# Reading a minibinder interface on a pentapeptide repeat protein

An arginine, with its long arm and positively charged tip, sits amid the alanines, leucines and small polar residues of a loop-built surface. This is the binding site on our target, a pentapeptide repeat family protein from Leptolyngbya sp. NIES-2104, possibly represented here by a single domain.

Target sequence: MAGADLRNADLSNARLAQSTLNGADLVNANLSSAYLGEASFRGATLRNANLKDAVKFDSYMAILCNTVMPDGSVASTER

Starting design, a 91-residue minibinder: SPRVRITAADRAEVRERSRPLREEYRRLGKERGLSEDGIESVQDLAILAYIWYRKSGASPEEAVALLRAHLPTPARKELAIRFFRRLLEEQ

A model of the two together, with the target as the first chain:
Amino acid sequence: MAGADLRNADLSNARLAQSTLNGADLVNANLSSAYLGEASFRGATLRNANLKDAVKFDSYMAILCNTVMPDGSVASTER
Amino acid sequence: SPRVRITAADRAEVRERSRPLREEYRRLGKERGLSEDGIESVQDLAILAYIWYRKSGASPEEAVALLRAHLPTPARKELAIRFFRRLLEEQ
Repeated sequence: MAGADLRNADLSNARLAQSTLNGADLVNANLSSAYLGEASFRGATLRNANLKDAVKFDSYMAILCNTVMPDGSVASTER
Repeated sequence: SPRVRITAADRAEVRERSRPLREEYRRLGKERGLSEDGIESVQDLAILAYIWYRKSGASPEEAVALLRAHLPTPARKELAIRFFRRLLEEQ
């Protein structure tokens, strides 16, 4: 089942703790400074997404490509 | 892209207009045993679903389905859906 289409969404500073974003399409989304404690991103697509300064992001099983991580580094998952 | 785009301004506007409703649902969430983080995620997800609904041409039922898919427990699903429906009433 496809998750929410959040492409290009500006979710900066959103409080999404304890939510499931499994399978969500977050391509180009801005999640900078979002609070993500205990949120799940399994199968979510975070290509070109910005997570700079996001709190407690857990990348377990997320799809990363050119993704800005909370510490500012850029990551991609195994290809 | 011509897809639905949710902006920070959209989120801020709905969040400000819904302040009394958010206060009411904070109390309801506490009564249902939700943590502060759980209450806030219920509210933020409902606001996102509302903006998506307004901009996408979807039915309210499609927005409800998205809320069910993205919250982990029946209590959070119920509160988010009720909050979303109240936002519809207060357009």

All structures and outcomes here come from computation, and none has been checked at the bench. Each mutant carries one substitution in the binder and is compared with the incumbent, the best design up to that point.

## Lys30→Arg

Problem: What happens when Lys30, in the binder's first helix, becomes arginine?

Solution: Predicted binding is unchanged, and the starting design remains the incumbent. Neither side chain makes steady contact with the target, so exchanging one positive charge for another probably goes unnoticed.

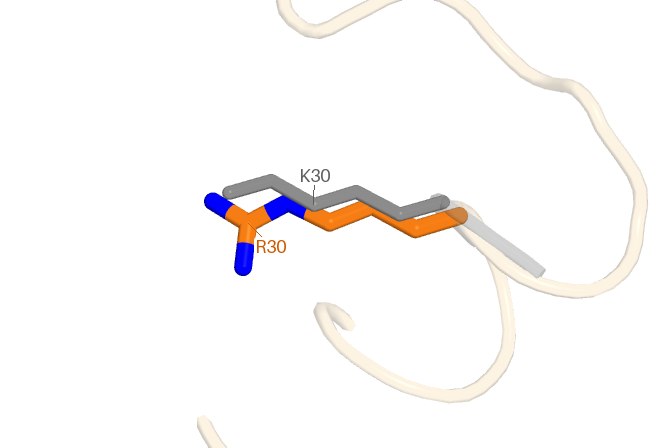
Lys30→Arg, with the old side chain in gray and the new in orange; target residues, blue in the close-ups, are too distant to appear here. These views use one predicted model apiece and draw its polar contacts as dashes; only those that persist from model to model count as bonds in the text.

## Glu40→Asp

Problem: How does the design respond if Glu40, in helix 2, is shortened to aspartate?

Solution: The mutant is a better predicted binder and becomes the incumbent. Either acid rests against target Arg15 and forms a salt bridge with it, but the surroundings change. Binder Gln43 gains a hydrogen bond to that arginine and binder Asp44 a salt bridge, although the like charge of binder Arg26 also comes close. The shorter acid may hold the arginine where more partners can reach it.

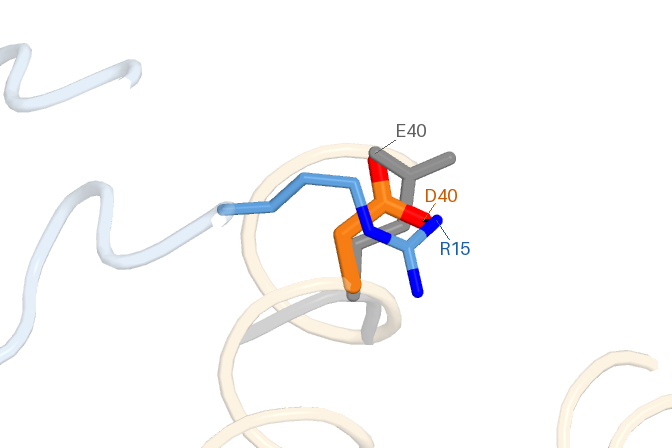
Glu40→Asp beside target Arg15.

## Ser41→Gly

Problem: What follows from trimming its helix 2 neighbour, Ser41, to glycine?

Solution: The modelled interaction gets weaker. Serine lies against target Leu16 and hydrogen-bonds to the backbone of target Ala17, whereas glycine only grazes this region. New polar contacts from binder Ser35 and Asp37 evidently do not compensate. The lost hydroxyl is a likely cause, and glycine's flexibility may also loosen the helix.

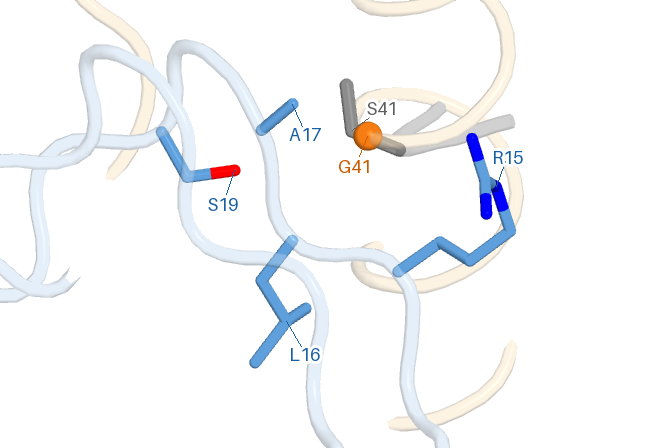
Ser41→Gly with target Arg15, Leu16, Ala17 and Ser19.

## Ile6→Tyr

Problem: What does tyrosine do in place of Ile6, in the loop before the binder's first helix?

Solution: Predicted binding is greatly reduced. Ile6 makes a backbone-to-backbone hydrogen bond with target Asp10, and tyrosine could in principle do the same. The mutant cannot be placed reliably on the target, however, so its contacts offer no explanation. One possibility is that the bulky ring disturbs the loop.

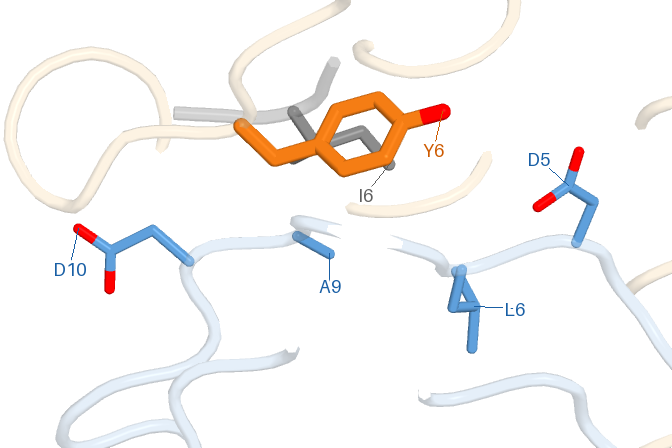
Ile6→Tyr with target Asp5, Leu6, Ala9 and Asp10.

## Arg76→Asp

Problem: Arg76 sits in the binder's fourth helix. What is the effect of reversing its charge with aspartate?

Solution: This mutant is predicted to bind more weakly. Arginine leans on target Gln18 and hydrogen-bonds to it, while aspartate finds no lasting contact and is probably too short. Binder Ser35 picks up a hydrogen bond to Gln18, but the Gln43 hydrogen bond and Asp44 salt bridge from the binder to target Arg15 disappear.

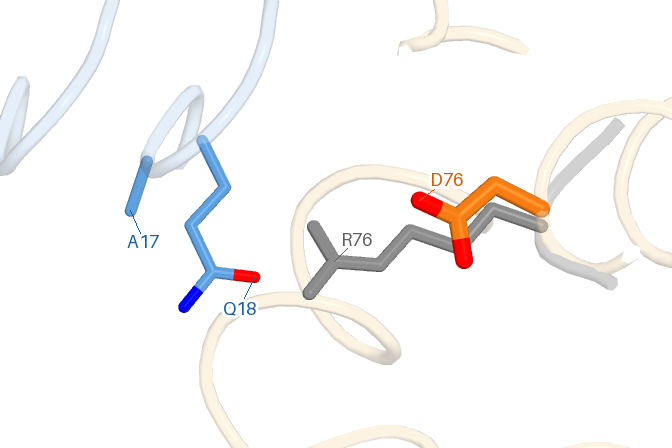
Arg76→Asp near target Ala17 and Gln18.

## Arg76→Lys

Problem: And if the same position takes lysine?

Solution: Predicted binding is improved, so Lys76 joins Asp40 in the incumbent. Lysine hydrogen-bonds to both the side chain and the backbone of target Gln18, and binder Ser35 bonds to that glutamine too. Since the Ser35 bond also appears with aspartate, it cannot explain the gain by itself. More plausibly, a long hydrogen-bond donor suits this position, and lysine's compact tip fits better than arginine's broad one.

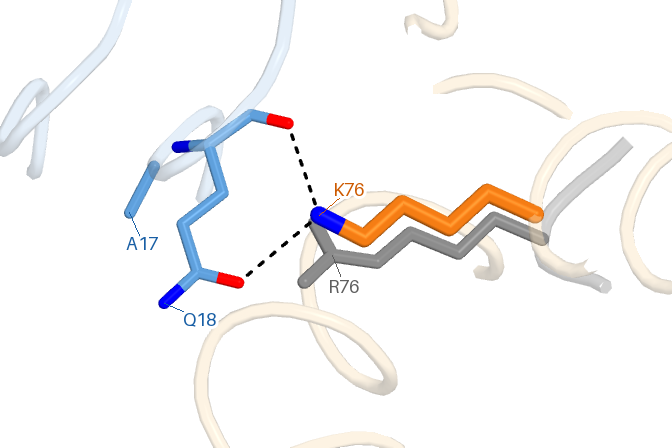
Arg76→Lys near target Ala17 and Gln18.

## Asp40→Pro

Problem: How does proline fare in place of Asp40 in helix 2?

Solution: The result is a poorer predicted binder. Proline still touches target Arg15 but has no charge with which to form the salt bridge. That loss is the simplest explanation, though proline also lacks a backbone NH and may strain the helix.

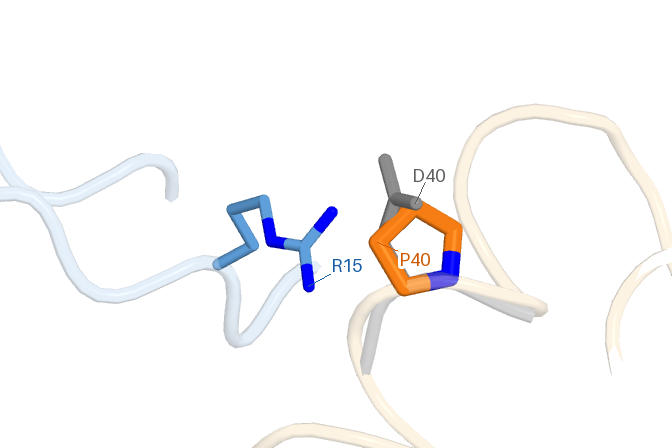
Asp40→Pro beside target Arg15.

## Asp40→Glu

Problem: With Lys76 now present, what happens when binder position 40 returns to glutamate?

Solution: Predicted binding is reduced, and Asp40 stays. Both acids keep the same close contact and salt bridge with target Arg15, so the contacts do not explain the difference. Still, aspartate comes out ahead with either arginine or lysine at binder position 76, which suggests that length matters as well as charge.

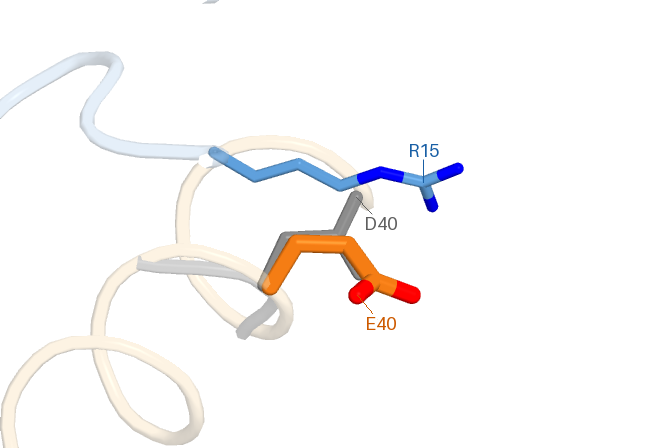
Asp40→Glu beside target Arg15.

## Asp44→Glu

Problem: One turn along helix 2, what comes of lengthening Asp44 to glutamate?

Solution: The modelled interaction gets stronger, and Glu44 is carried forward in the new incumbent. Aspartate touches target Arg15, bonds to its backbone and forms a salt bridge with it. Glutamate gives up the salt bridge but keeps the backbone bond and spreads across target Ala14, Arg15 and Leu16. The backbone of binder Gly38 also gains a hydrogen bond to target Gln18. The broader fit seems to be worth more than the ion pair.

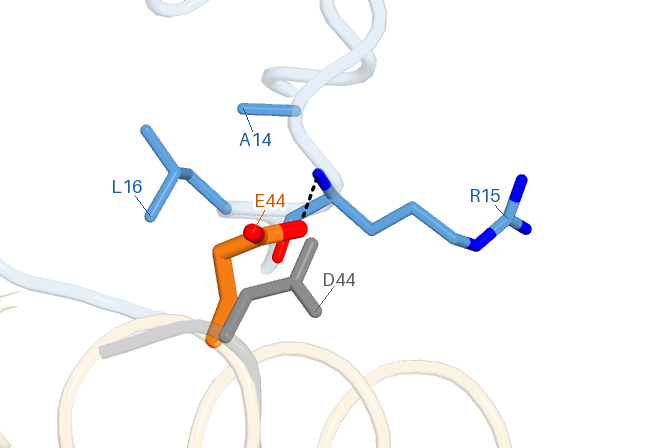
Asp44→Glu with target Ala14, Arg15 and Leu16.

## Leu45→Gln

Problem: What if the next residue in helix 2, Leu45, becomes the polar glutamine?

Solution: The mutant is predicted to bind far more weakly. Like leucine, glutamine sits against target Leu16, and it even adds a hydrogen bond to target Ser19. Yet binder Gly38 loses its bond to target Gln18, and binder His70 its contact with target Gly3. An amide is costly to strip of water, and it probably makes a poor replacement in a hydrophobic pairing of leucines.

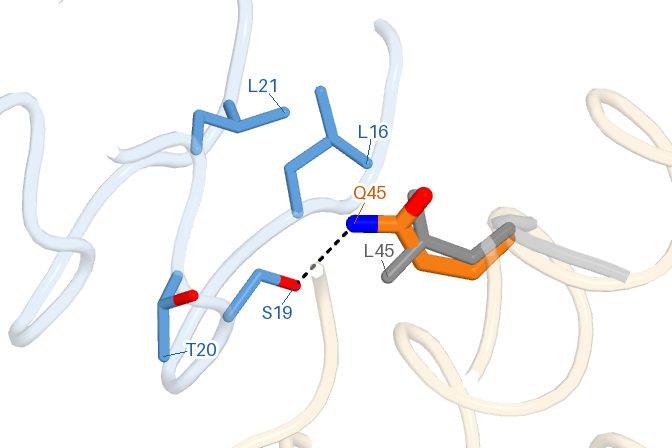
Leu45→Gln with target Leu16, Ser19, Thr20 and Leu21.

## Arg5→Gln

Problem: How does glutamine compare with Arg5 in the binder's opening loop?

Solution: The two designs are about equal in predicted binding, so the incumbent stands. Each residue lies against target Asn8 and hydrogen-bonds to its backbone. The positive charge appears dispensable when a neutral side chain can do the same job.

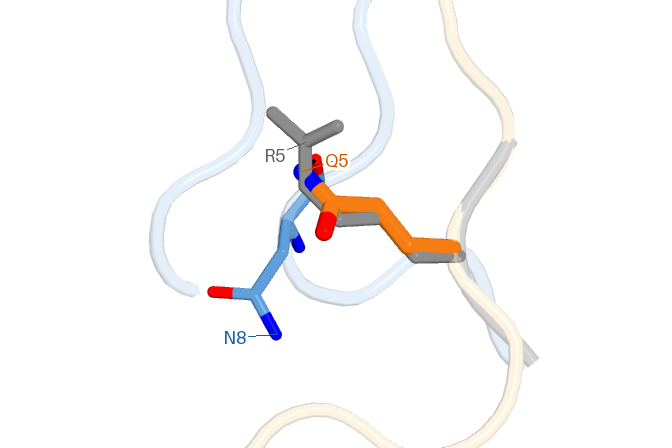
Arg5→Gln beside target Asn8.

## Arg11→Leu

Problem: What is the effect of putting leucine in place of Arg11, in the binder's first helix?

Solution: The modelled interaction becomes much weaker. Arginine hydrogen-bonds to the backbones of target Asp10 and Ser12 while lying across target Leu11 and Ala14. Leucine merely brushes target Asp10 and Leu11. It seems to lack both the reach and the donor groups needed to engage the backbone oxygens.

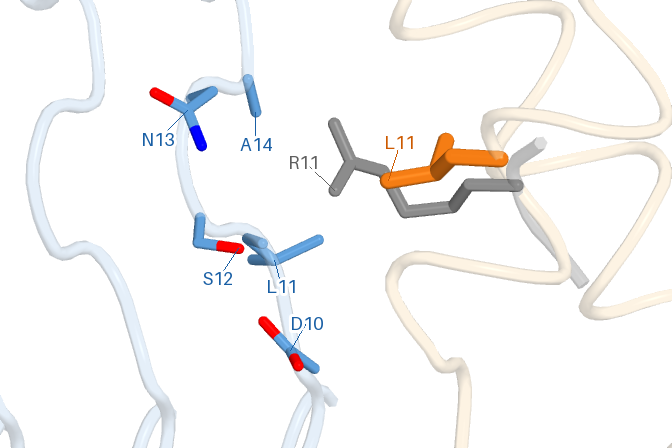
Arg11→Leu with the target stretch from Asp10 to Ala14.

## Arg11→Phe

Problem: How does the larger phenylalanine behave at that position?

Solution: It makes a far poorer predicted binder than the incumbent. The ring meets target Leu11 but supplies none of arginine's hydrogen bonds. Nearby contacts shift: binder Ile6 and Leu48 gain target Ala9 and Leu6, respectively, while binder Arg5 and Ala8 no longer rest on target Asn8 and Asp10. Hydrophobic bulk apparently cannot replace the polar anchor.

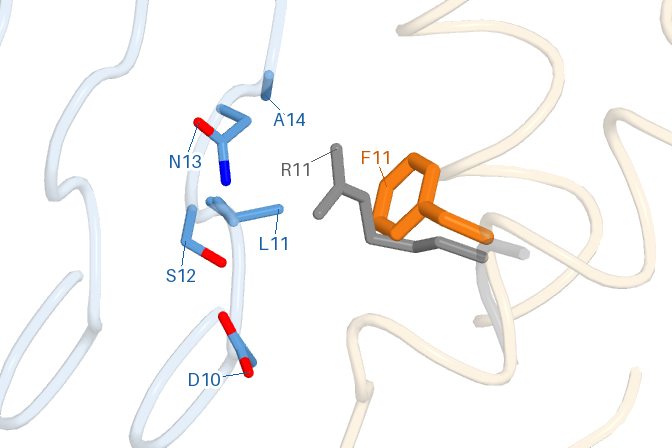
Arg11→Phe with the target stretch from Asp10 to Ala14.

## Leu71→Gln

Problem: What happens when Leu71, in the loop after the binder's third helix, becomes glutamine?

Solution: Predicted binding stays about the same, and the substitution is not kept. Both residues only skim target Thr20. The exchange that is so costly at binder position 45 is tolerated here, presumably because this leucine contributes little to the interface.

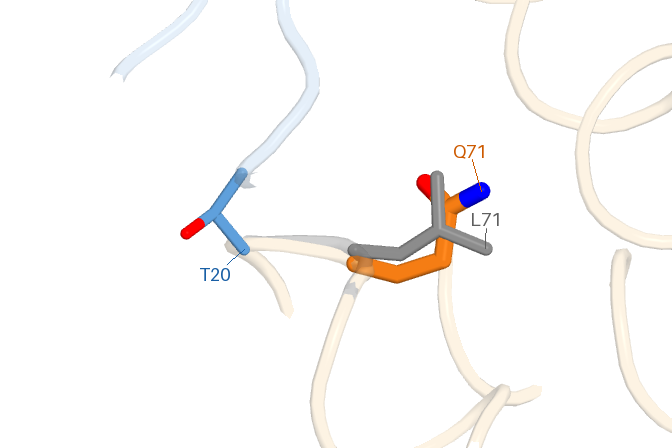
Leu71→Gln near target Thr20.

## Arg11→Val

Problem: Back in helix 1, what does the small, branched valine do in place of Arg11?

Solution: Predicted binding drops sharply. Valine holds no steady contact with the target. Binder Ala8 also leaves target Asp10, and binder Glu44 loses its bond to the backbone of target Arg15. Three nonpolar replacements of different sizes all fare badly, pointing to arginine's backbone hydrogen bonds as the likely missing ingredient.

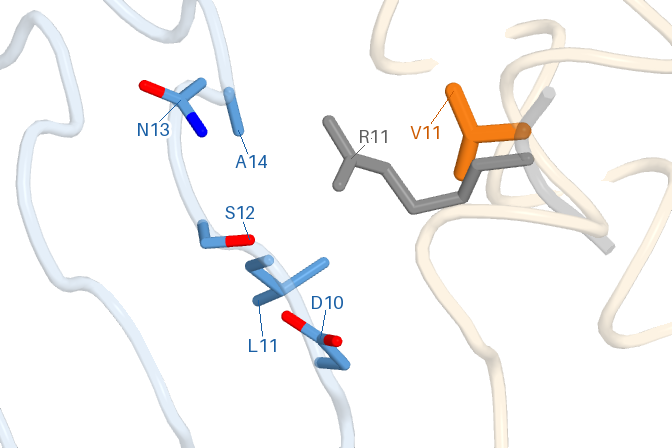
Arg11→Val with the target stretch from Asp10 to Ala14.

## Asp37→Glu

Problem: What comes of extending Asp37, early in helix 2, to glutamate?

Solution: The modelled interaction is essentially unchanged, and the incumbent keeps Asp37. Aspartate rests on target Ala17 and Gln18. Glutamate retains the Ala17 contact and hydrogen-bonds to Gln18, but the backbone of binder Gly38 loses its own bond there. The gain and loss may simply cancel.

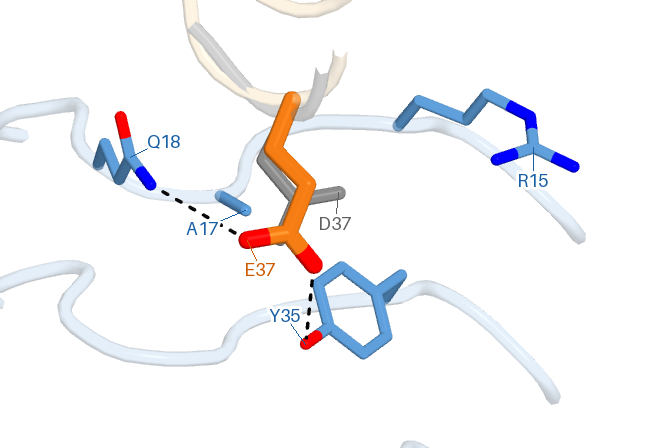
Asp37→Glu with target Arg15, Ala17, Gln18 and Tyr35.

## What this target wants from a binder

The best design combines Glu40→Asp, Asp44→Glu and Arg76→Lys. It is a far better predicted binder than the starting design, with a confidently modelled interface.

Final design: SPRVRITAADRAEVRERSRPLREEYRRLGKERGLSEDGIDSVQELAILAYIWYRKSGASPEEAVALLRAHLPTPAKKELAIRFFRRLLEEQ

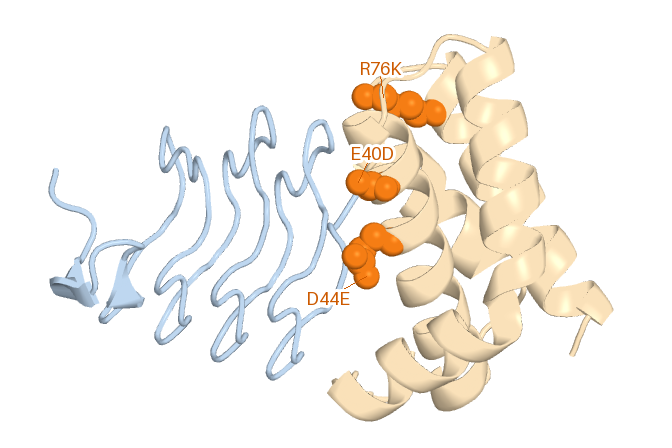
The final complex, with the target in pale blue, the binder in pale orange and the side chains that differ from the start as orange spheres.

The predictions favor side chains that reach the target's exposed loop backbone. Binder Arg11 does so at target Asp10 and Ser12, binder Ser41 at target Ala17, and binder Lys76 at target Gln18. Binder Ile6 and His70 add backbone pairing with target Asp10 and Thr20, although His70 is never varied.

Around target Arg15, the predictions favor acids of particular lengths: a short aspartate at binder position 40 for the salt bridge, and a longer glutamate at 44 that also covers the flanking residues. Next door, they favor hydrophobic contact between binder Leu45 and target Leu16. Binder Leu48 and Leu66 make similar contacts with target Leu11 and Ala4, but are likewise untested.

Binder positions 5, 30, 37 and 71 tolerate the substitutions tried. The predictions argue against glycine at 41, proline at 40 and aspartate at 76, and most strongly against tyrosine at 6, glutamine at 45 or a nonpolar side chain in place of Arg11.